Interviewer: What kind of surface does this nanobody cover on its target, a bacterial YdhG-like domain-containing protein?

The target sequence is MEIEEFIESFDGNQREVIQIIHNLMIEIPGIDPKIRFKVPFYYRKTWVCYMNPIKGNAVELCFVRAKELDYSKKYLTFGKRVQVGGIMMTKPDKIDLPLIGLIVEEALALDESTPYTFKKKR

The starting nanobody is QVQLVESGGGLVRPGGSLRLSCAASGSGDYILYMGWYRQAPGKQRELVARIFVVGLTEYADSVKGRFTISRDNAKNAVYLQMNSLKPEDTAVYYCNAGVVSYKRDSYWGQGTQVTVSS

Co-folded model of the target and the binder:
């Protein structure tokens, strides 16, 4: 499944949110988008984040190493997850792009600084 | 909508330096990157340098080590420090900004002439 086919499988707010976040990520140098576990993952040196469509009309942008984001983790929701934290988006015109940009910047810095300390998840 | 205003072009001898500036103004669009392209007579417009909001930079191979791009987030401005200028750097330099939206839109400045000549 290609990313474009994934996006086209949604309508309304979810489709627009997914498209906006995808457009942000693919403009970043070295980002490699892949469908993994049936959702869009974004890699640079290793995995950085993914989008998780939520039943009912939302999309969560999830950061795979959120526990290690010393500055940004306070903006992320972990729930029952230990290492993964996310930020929920519902309306495309209400996406906090400045905040998402800051979180992505920290996640990319972490990815660059510790590429050999990849921590496997189950 | 974003408007881009360039400054800092001019005439300089080989080996000299110039600093280009570009200020962005206008709409509430989120600017993802800013940078410069250049176009010499009879040639295609080419990327020179750009800087992303996430801190990453890109440079054309022909300018690496000589040009440095930087950004002032408070002013929505980008700067290109051009050192060790060569005659082949002669071109019109265009500021460019990309924004994040449902469509992948970009904006261009009017261009500023850089001439490197004896």
């Amino acid at each position: 499944m290609e990313i474009e086919e994934f996006i086209e499988s949604f309508d309304g707010n979810q489709r627009e949110v997914i498209q906006i976040i995808h457009n942000l990520m693919i403009e970043i140098p070295g980002i490699d988008p892949k469908i993994r576990f049936k959702v869009p993952f974004y890699y640079r040196k290793t995995w950085v984040c993914y989008m998780n469509p939520i039943k009912g009309n939302a999309v969560e942008l999830c950061f795979v190493r959120a526990k290690e984001l010393d500055y940004s983790k306070k903006y992320l929701t972990f729930g029952k997850r230990v290492q993964v934290g996310g930020i929920m988006m519902t309306k495309p015109d209400k996406i906090d792009l400045p905040l998402i940009g800051l979180i992505v910047e920290e996640a990319l810095a972490l990815d660059e600084s510790t590429p050999y300390t990849f921590k496997k998840k189950r | 909508q974003v408007q881009l205003v360039e400054s800092g072009g001019g005439l300089v001898r080989p080996g000299g330096s110039l600093r280009l500036s570009c200020a962005a103004s206008g709409s509430g669009d989120y600017i993802l990157y800013m940078g410069w392209y250049r176009q010499a007579p009879g040639k295609q417009r080419e990327l020179v340098a750009r800087i992303f909001v996430v801190g990453l930079t890109e440079y054309a191979d022909s300018v690496k080590g000589r040009f440095t791009i930087s950004r002032d987030n408070a002013k929505n401005a980008v700067y290109l420090q051009m050192n060790s200028l060569k005659p082949e750097d002669t071109a019109v330099y265009y500021c460019n900004a990309g924004v994040v939206s449902y469509k992948r839109d970009s904006y261009w400045g009017q261009g500023t002439q850089v001439t490197v000549s004896s």

Designer: A mostly helical surface with some adjoining loop, where leucines and isoleucines lie among glutamates. All three of the binder's CDR loops reach it. Every structure and binding effect here is computed, not measured. Residues are numbered sequentially along each chain, without an antibody scheme.

Interviewer: How would F52Y/Y102S/R104E change the binder's engagement with the target?

Designer: It greatly weakens predicted engagement. At the start, F52 in CDR2 rests on target E27 and P29. In CDR3, Y102 lies against target E16 and Q19, and R104 forms a salt bridge with target E27. The variant has no reliable pose. Placing an acid near an acid and removing an aromatic ring could both hurt, but their effects can't be separated.

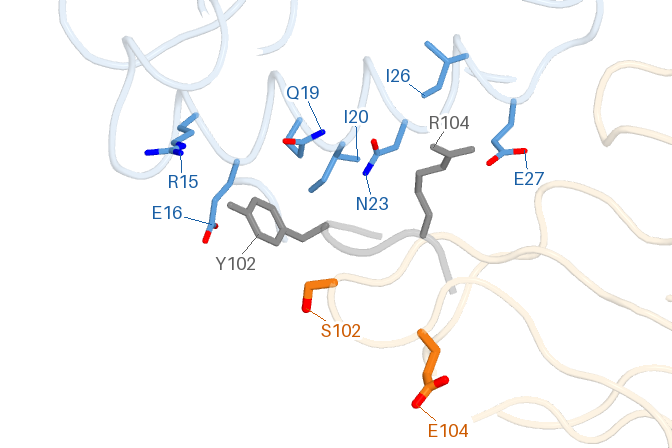
Y102S/R104E laid onto the earlier pose near target E16, Q19, N23 and E27, with old side chains gray, new ones orange and target residues blue. In every panel, a dashed line is a polar contact in that particular model; a bond that most other predictions lack is treated as absent in the text.

Interviewer: What's the verdict on V100I?

Designer: Unfavourable, with weaker predicted binding. V100 in CDR3 sits against target L24 and L97, and with isoleucine the binder can't be placed with confidence. Both side chains are hydrophobic, so the extra carbon may simply fit less well.

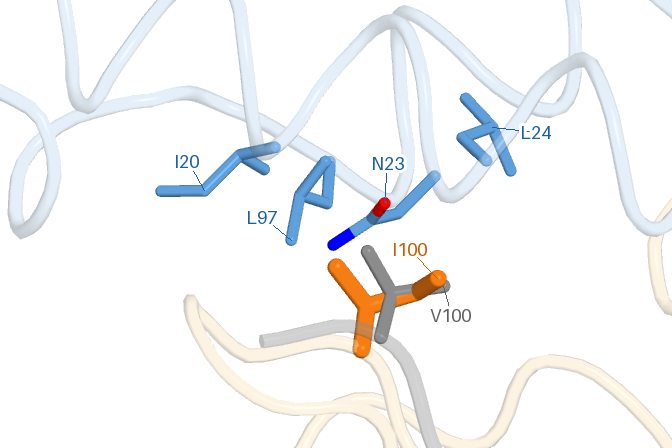
V100I beside target I20, N23, L24 and L97.

Interviewer: Does Y33F/G98R make this a weaker binder?

Designer: No, a much stronger one in the prediction, and it becomes the running best. Position 33 in CDR1 only grazes target E27 with either ring. G98 in CDR3 has no consistent contact, whereas arginine reaches that glutamate and forms a salt bridge. The charge pair is the likelier explanation, though neither mutation appears alone.

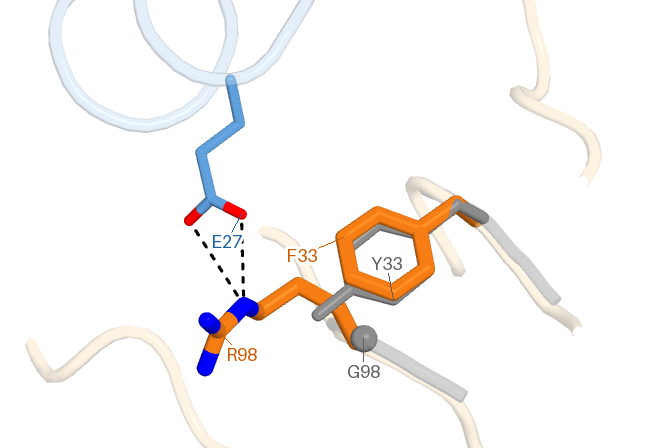
G98R and Y33F beside target E27.

Interviewer: Does L32K/F33L/E58D lose or gain affinity relative to the running best?

Designer: It loses a great deal of predicted affinity. Beforehand, L32 in CDR1 leans on target E27, F33 skims it, and E58 in CDR2 meets target P29. Lysine might seem suited to a nearby glutamate, but no dependable pose emerges, so the contacts can't explain the loss.

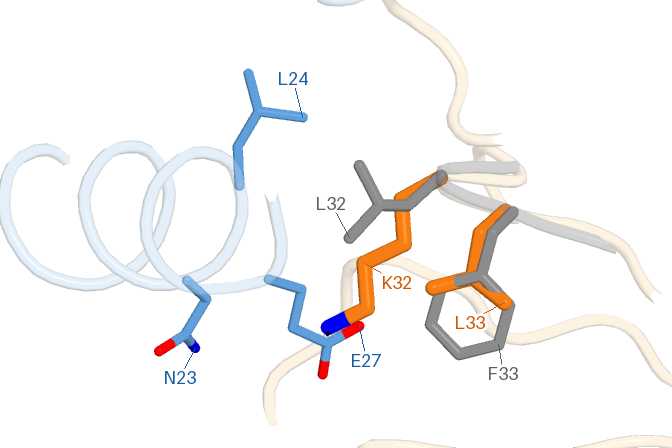
L32K and F33L near target N23, L24 and E27.

Interviewer: I'm tempted to drop F33L/F52L/R98N. Would that mean missing a better binder?

Designer: No, drop it; modelled binding declines sharply. The mutations remove the rings beside target E27 and P29, along with the positive charge that R98 offers that glutamate. Losing the salt bridge plausibly matters, but the variant's placement is uncertain and any of the three could contribute.

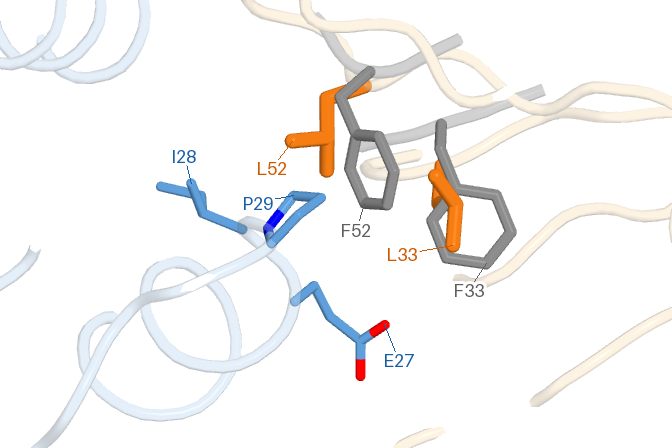
F52L and F33L near target E27, I28 and P29.

Interviewer: How would Y30F/V100I change engagement?

Designer: It is predicted to weaken it greatly. In the running best, Y30 in CDR1 covers target L97 and P98, and V100 shares that leucine. No trustworthy pose remains. V100I is already unfavourable alone in the starting design, so I can't pin this on the missing tyrosine hydroxyl.

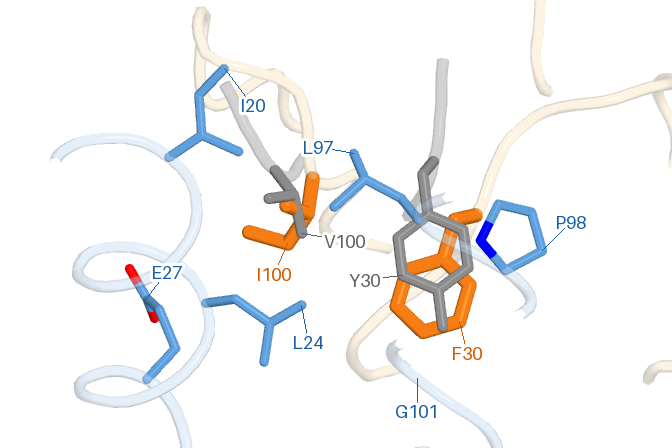
Y30F and V100I near target L24, L97 and P98.

Interviewer: And the verdict on Y30F/L32W/V100I?

Designer: Unfavourable, with much weaker computed binding. Where L32 touches only target E27, tryptophan spreads over target L24, E27, I28 and V104 and adds hydrogen bonds. However, the binder shifts. I100 keeps the valine's partners, but F30 leaves target L97 for G101, L102 and E105, and binder S101 loses its backbone hydrogen bond to target N23. The local gains may not repay that rearrangement.

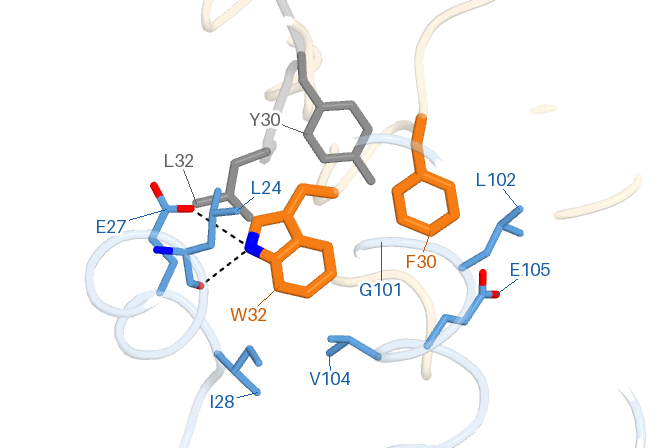
L32W and Y30F among target L24, E27, I28, L102 and E105.

Interviewer: Does L32W/F52A/V54G make the binder weaker?

Designer: No, it is predicted to be stronger, and all three mutations carry forward. W32 reaches beyond target E27 to L24, I28, G101, V104 and E105, hydrogen-bonding to the last. In CDR2, A52 gives up target P29, while G54 trades valine's packing on target I28, E105 and L108 for a backbone hydrogen bond to E105. Binder R50 also gains a salt bridge with target E27. Smaller CDR2 side chains may make room for the tryptophan, though only the combination can be credited.

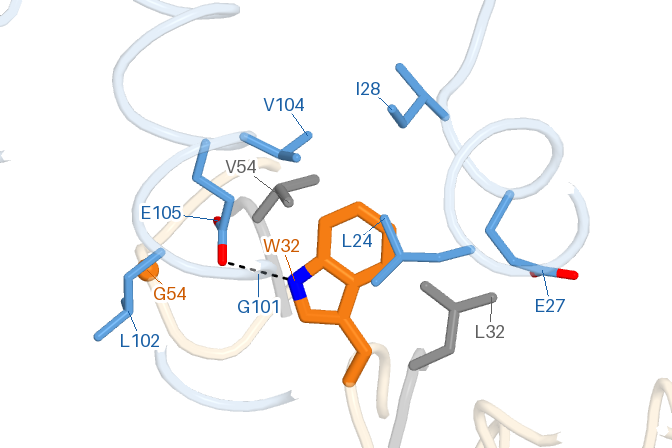
L32W and V54G among target L24, E27, I28, V104 and E105.

Interviewer: Does Y30F/S101G lose or gain affinity?

Designer: It gains predicted affinity and becomes the running best. The mutated positions keep their contacts: F30 on target L97 and P98, and binder G101 bonded through its backbone to target N23. Elsewhere, W32 switches its hydrogen bond from target E105 to the L24 backbone, and V100 exchanges target L97 for N23. The loops may settle better, but the contacts give no clear cause.

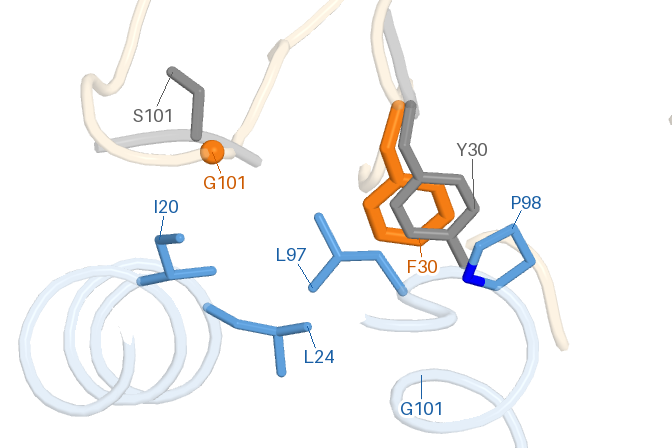
Y30F and S101G near target I20, L24, L97 and P98.

Interviewer: Would dropping V100T mean missing a better binder?

Designer: No, binding is expected to decline. V100 touches target N23, L24 and E27, and threonine retains only L24. It has nearly valine's shape but swaps a methyl for a hydroxyl. Together with V100I, this suggests a spot sensitive to both size and polarity.

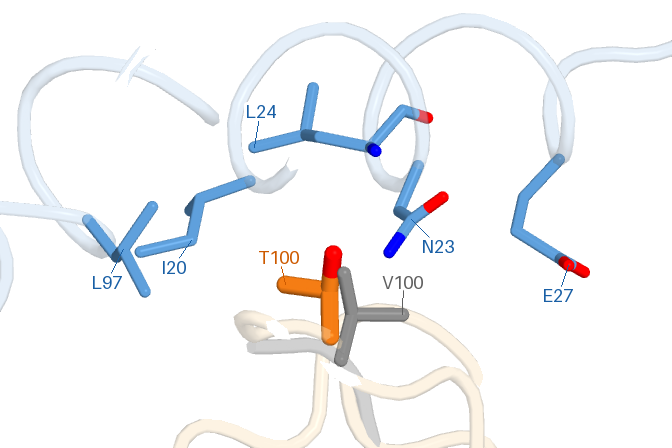
V100T beside target N23, L24 and E27.

Interviewer: How would R50P change engagement?

Designer: It weakens modelled engagement severely. R50 in CDR2 holds target E27 by a salt bridge and a hydrogen bond to its backbone. Proline can make neither and merely brushes target P29. As a lone mutation, it points to the value of that arginine, although proline may also strain the binder's backbone.

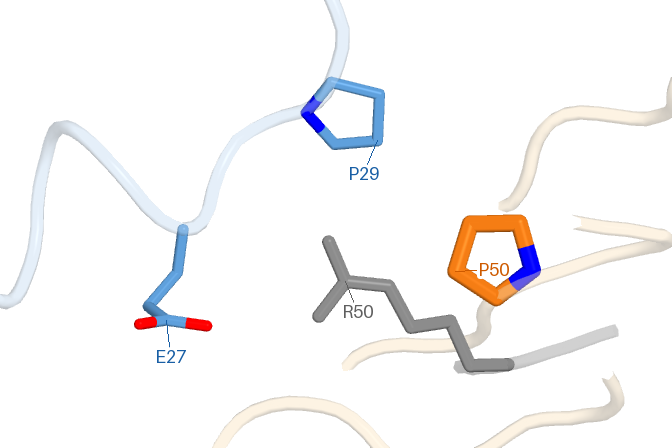
R50P beside target E27 and P29.

Interviewer: What's the verdict on G55N?

Designer: Unfavourable, with far weaker predicted binding. The backbone of G55 in CDR2 hydrogen-bonds to target E105. Asparagine makes no lasting contact, and the binder moves, parting W32 from target E105 and F30 from target L97. Glycine probably allows a close approach or a backbone shape that a side chain disturbs.

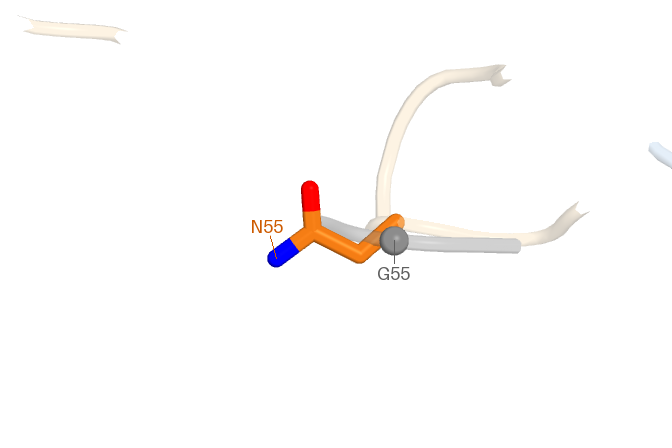
G55N, with the old binder laid onto the new pose and no target residue close enough to draw.

Interviewer: Does F30M/E58R make it a weaker binder?

Designer: Yes, much weaker by prediction. Methionine keeps the ring's contacts with target L97 and P98, but R58 largely lets go of target P29, and binder R50 loses its bonds to target E27. A new positive charge near R50 might displace it, though methionine's share is unknown.

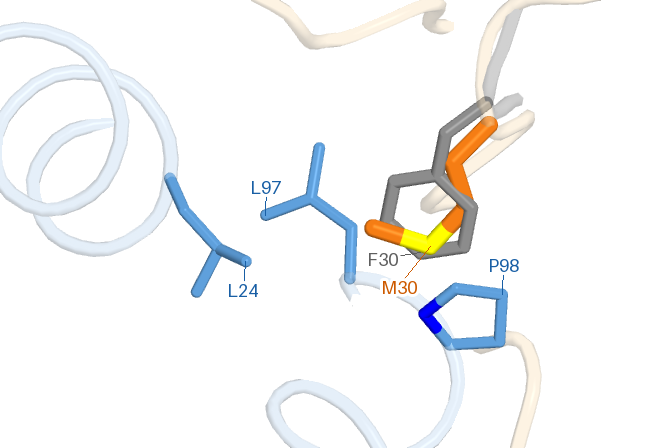
F30M beside target L24, L97 and P98.

Interviewer: Is R104H a loss or a gain in affinity?

Designer: A predicted loss. R104 stretches along target N23 and I26 and pairs with E27, while histidine only just reaches N23. Being shorter and mostly uncharged, it seems unable to replace either the packing or the salt bridge.

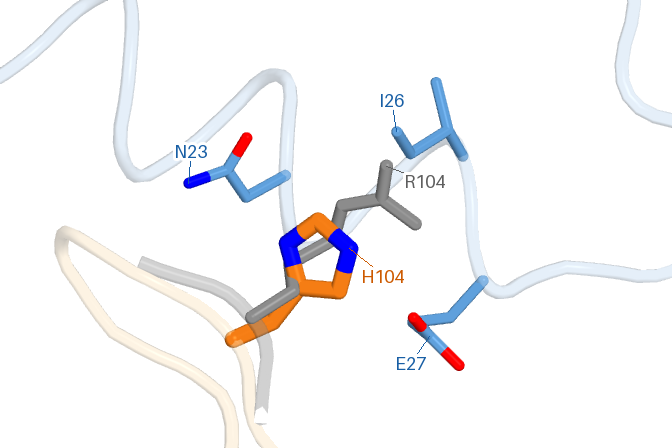
R104H beside target N23, I26 and E27.

Interviewer: If I leave out G54K/K103Y, do I miss a better binder?

Designer: No, computed binding falls steeply. K54 keeps the backbone bond to target E105 and adds packing against target L102 and E105. In CDR3, K103 has only a glancing contact with target N23, which tyrosine loses. These contacts don't account for so large a decline.

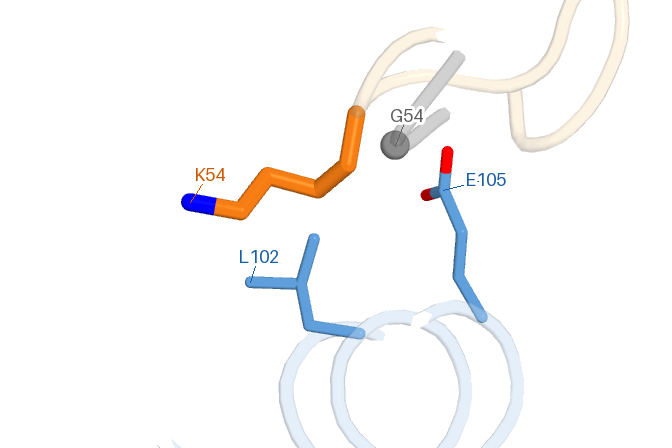
G54K beside target L102 and E105.

Interviewer: How would E58D/G101Q affect engagement?

Designer: It leaves predicted engagement about the same, so the running best stays. The shorter acid still meets target P29, and binder Q101 keeps the hydrogen bond to target N23. That bond uses the backbone, which may explain why serine, glycine and glutamine all support it.

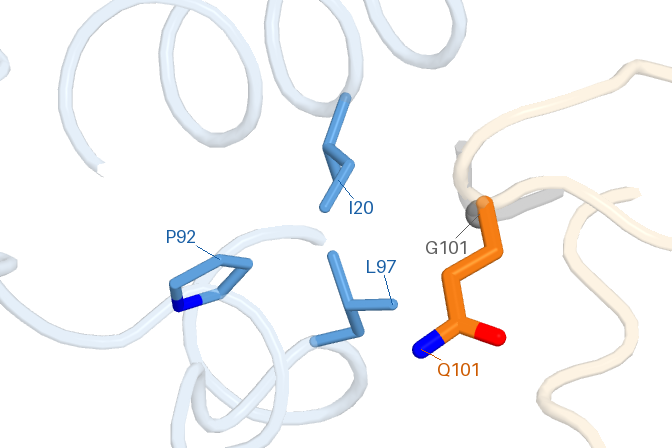
G101Q near target I20, P92 and L97.

Interviewer: What's the verdict on F33Y/G54K/R104P?

Designer: Unfavourable, with much weaker modelled binding. Position 33 stays against target E27, and K54 again adds packing on target L102 and E105. P104 keeps target N23 but loses I26 and the E27 salt bridge. That echoes R104H, though G54K also appears in another poor variant and may share the blame.

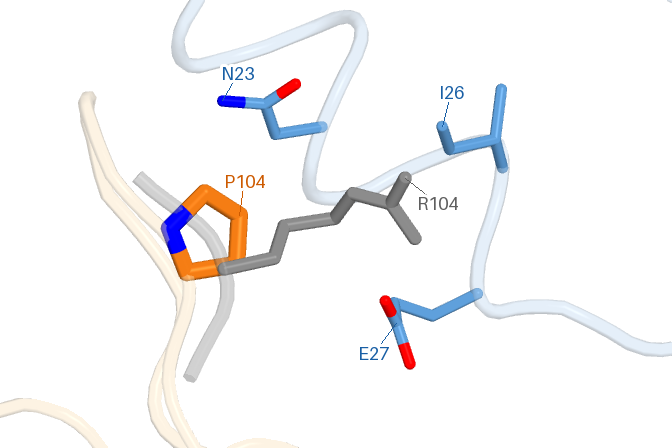
R104P beside target N23, I26 and E27.

Interviewer: Does V53Y weaken the binder?

Designer: No, it strengthens predicted binding and is carried forward. V53 in CDR2 scarcely reaches target L102 and E105, whereas tyrosine lies against target P98 and L102. The larger ring appears to cover a hydrophobic patch that valine is too short to use.

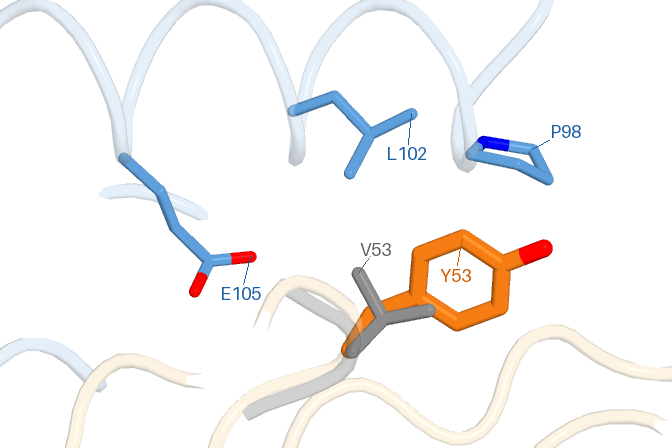
V53Y beside target P98, L102 and E105.

Interviewer: Does W32V/F33K/R104K lose or gain affinity?

Designer: It loses heavily in the prediction. V32 keeps target L24 and E27 but gives up I28, G101, E105 and the hydrogen bond to the L24 backbone. K33 gains a salt bridge with target E27, while K104 loses one. The new charge pair apparently can't offset the combined losses.

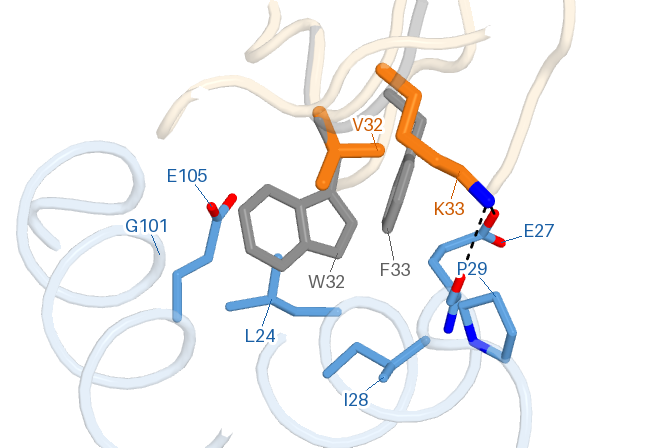
W32V and F33K among target L24, E27, I28, P29 and E105.

Interviewer: Which design comes out best overall?

Designer: The one carrying Y30F/L32W/Y33F/F52A/V53Y/V54G/G98R/S101G. It is predicted to bind far better than the start, with a confidently modelled interface.

Its sequence is QVQLVESGGGLVRPGGSLRLSCAASGSGDFIWFMGWYRQAPGKQRELVARIAYGGLTEYADSVKGRFTISRDNAKNAVYLQMNSLKPEDTAVYYCNARVVGYKRDSYWGQGTQVTVSS

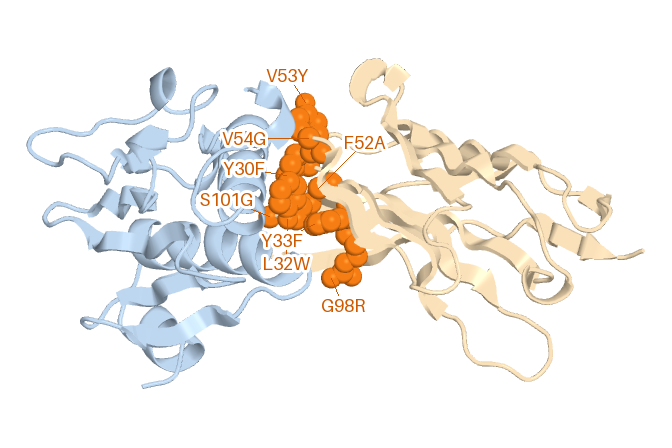
The whole final complex, with the target pale blue, the binder pale orange and side chains that differ from the start as orange spheres.

Interviewer: So what does this target want from a binder?

Designer: The predictions favour arginines around target E27, at binder positions 50, 98 and 104, with single mutations supporting 50 and 104. They also favour rings on the hydrophobic surface: F30 on target L97 and P98, Y53 on target P98 and L102, and W32 against target L24 and I28. That tryptophan pays off in the company of small residues at 52 and 54, while glycines at 54 and 55 offer their backbones to target E105. In CDR3, valine suits position 100, the backbones of 101 and 102 bond to target N23, and Y102 covers target E16, Q19 and I20.

The predictions argue against replacing those arginines, putting asparagine at 55, or making position 100 larger or more polar. Less certainly, because the mutations come in groups, they also discourage shrinking W32 or adding positive charge at 54 or 58.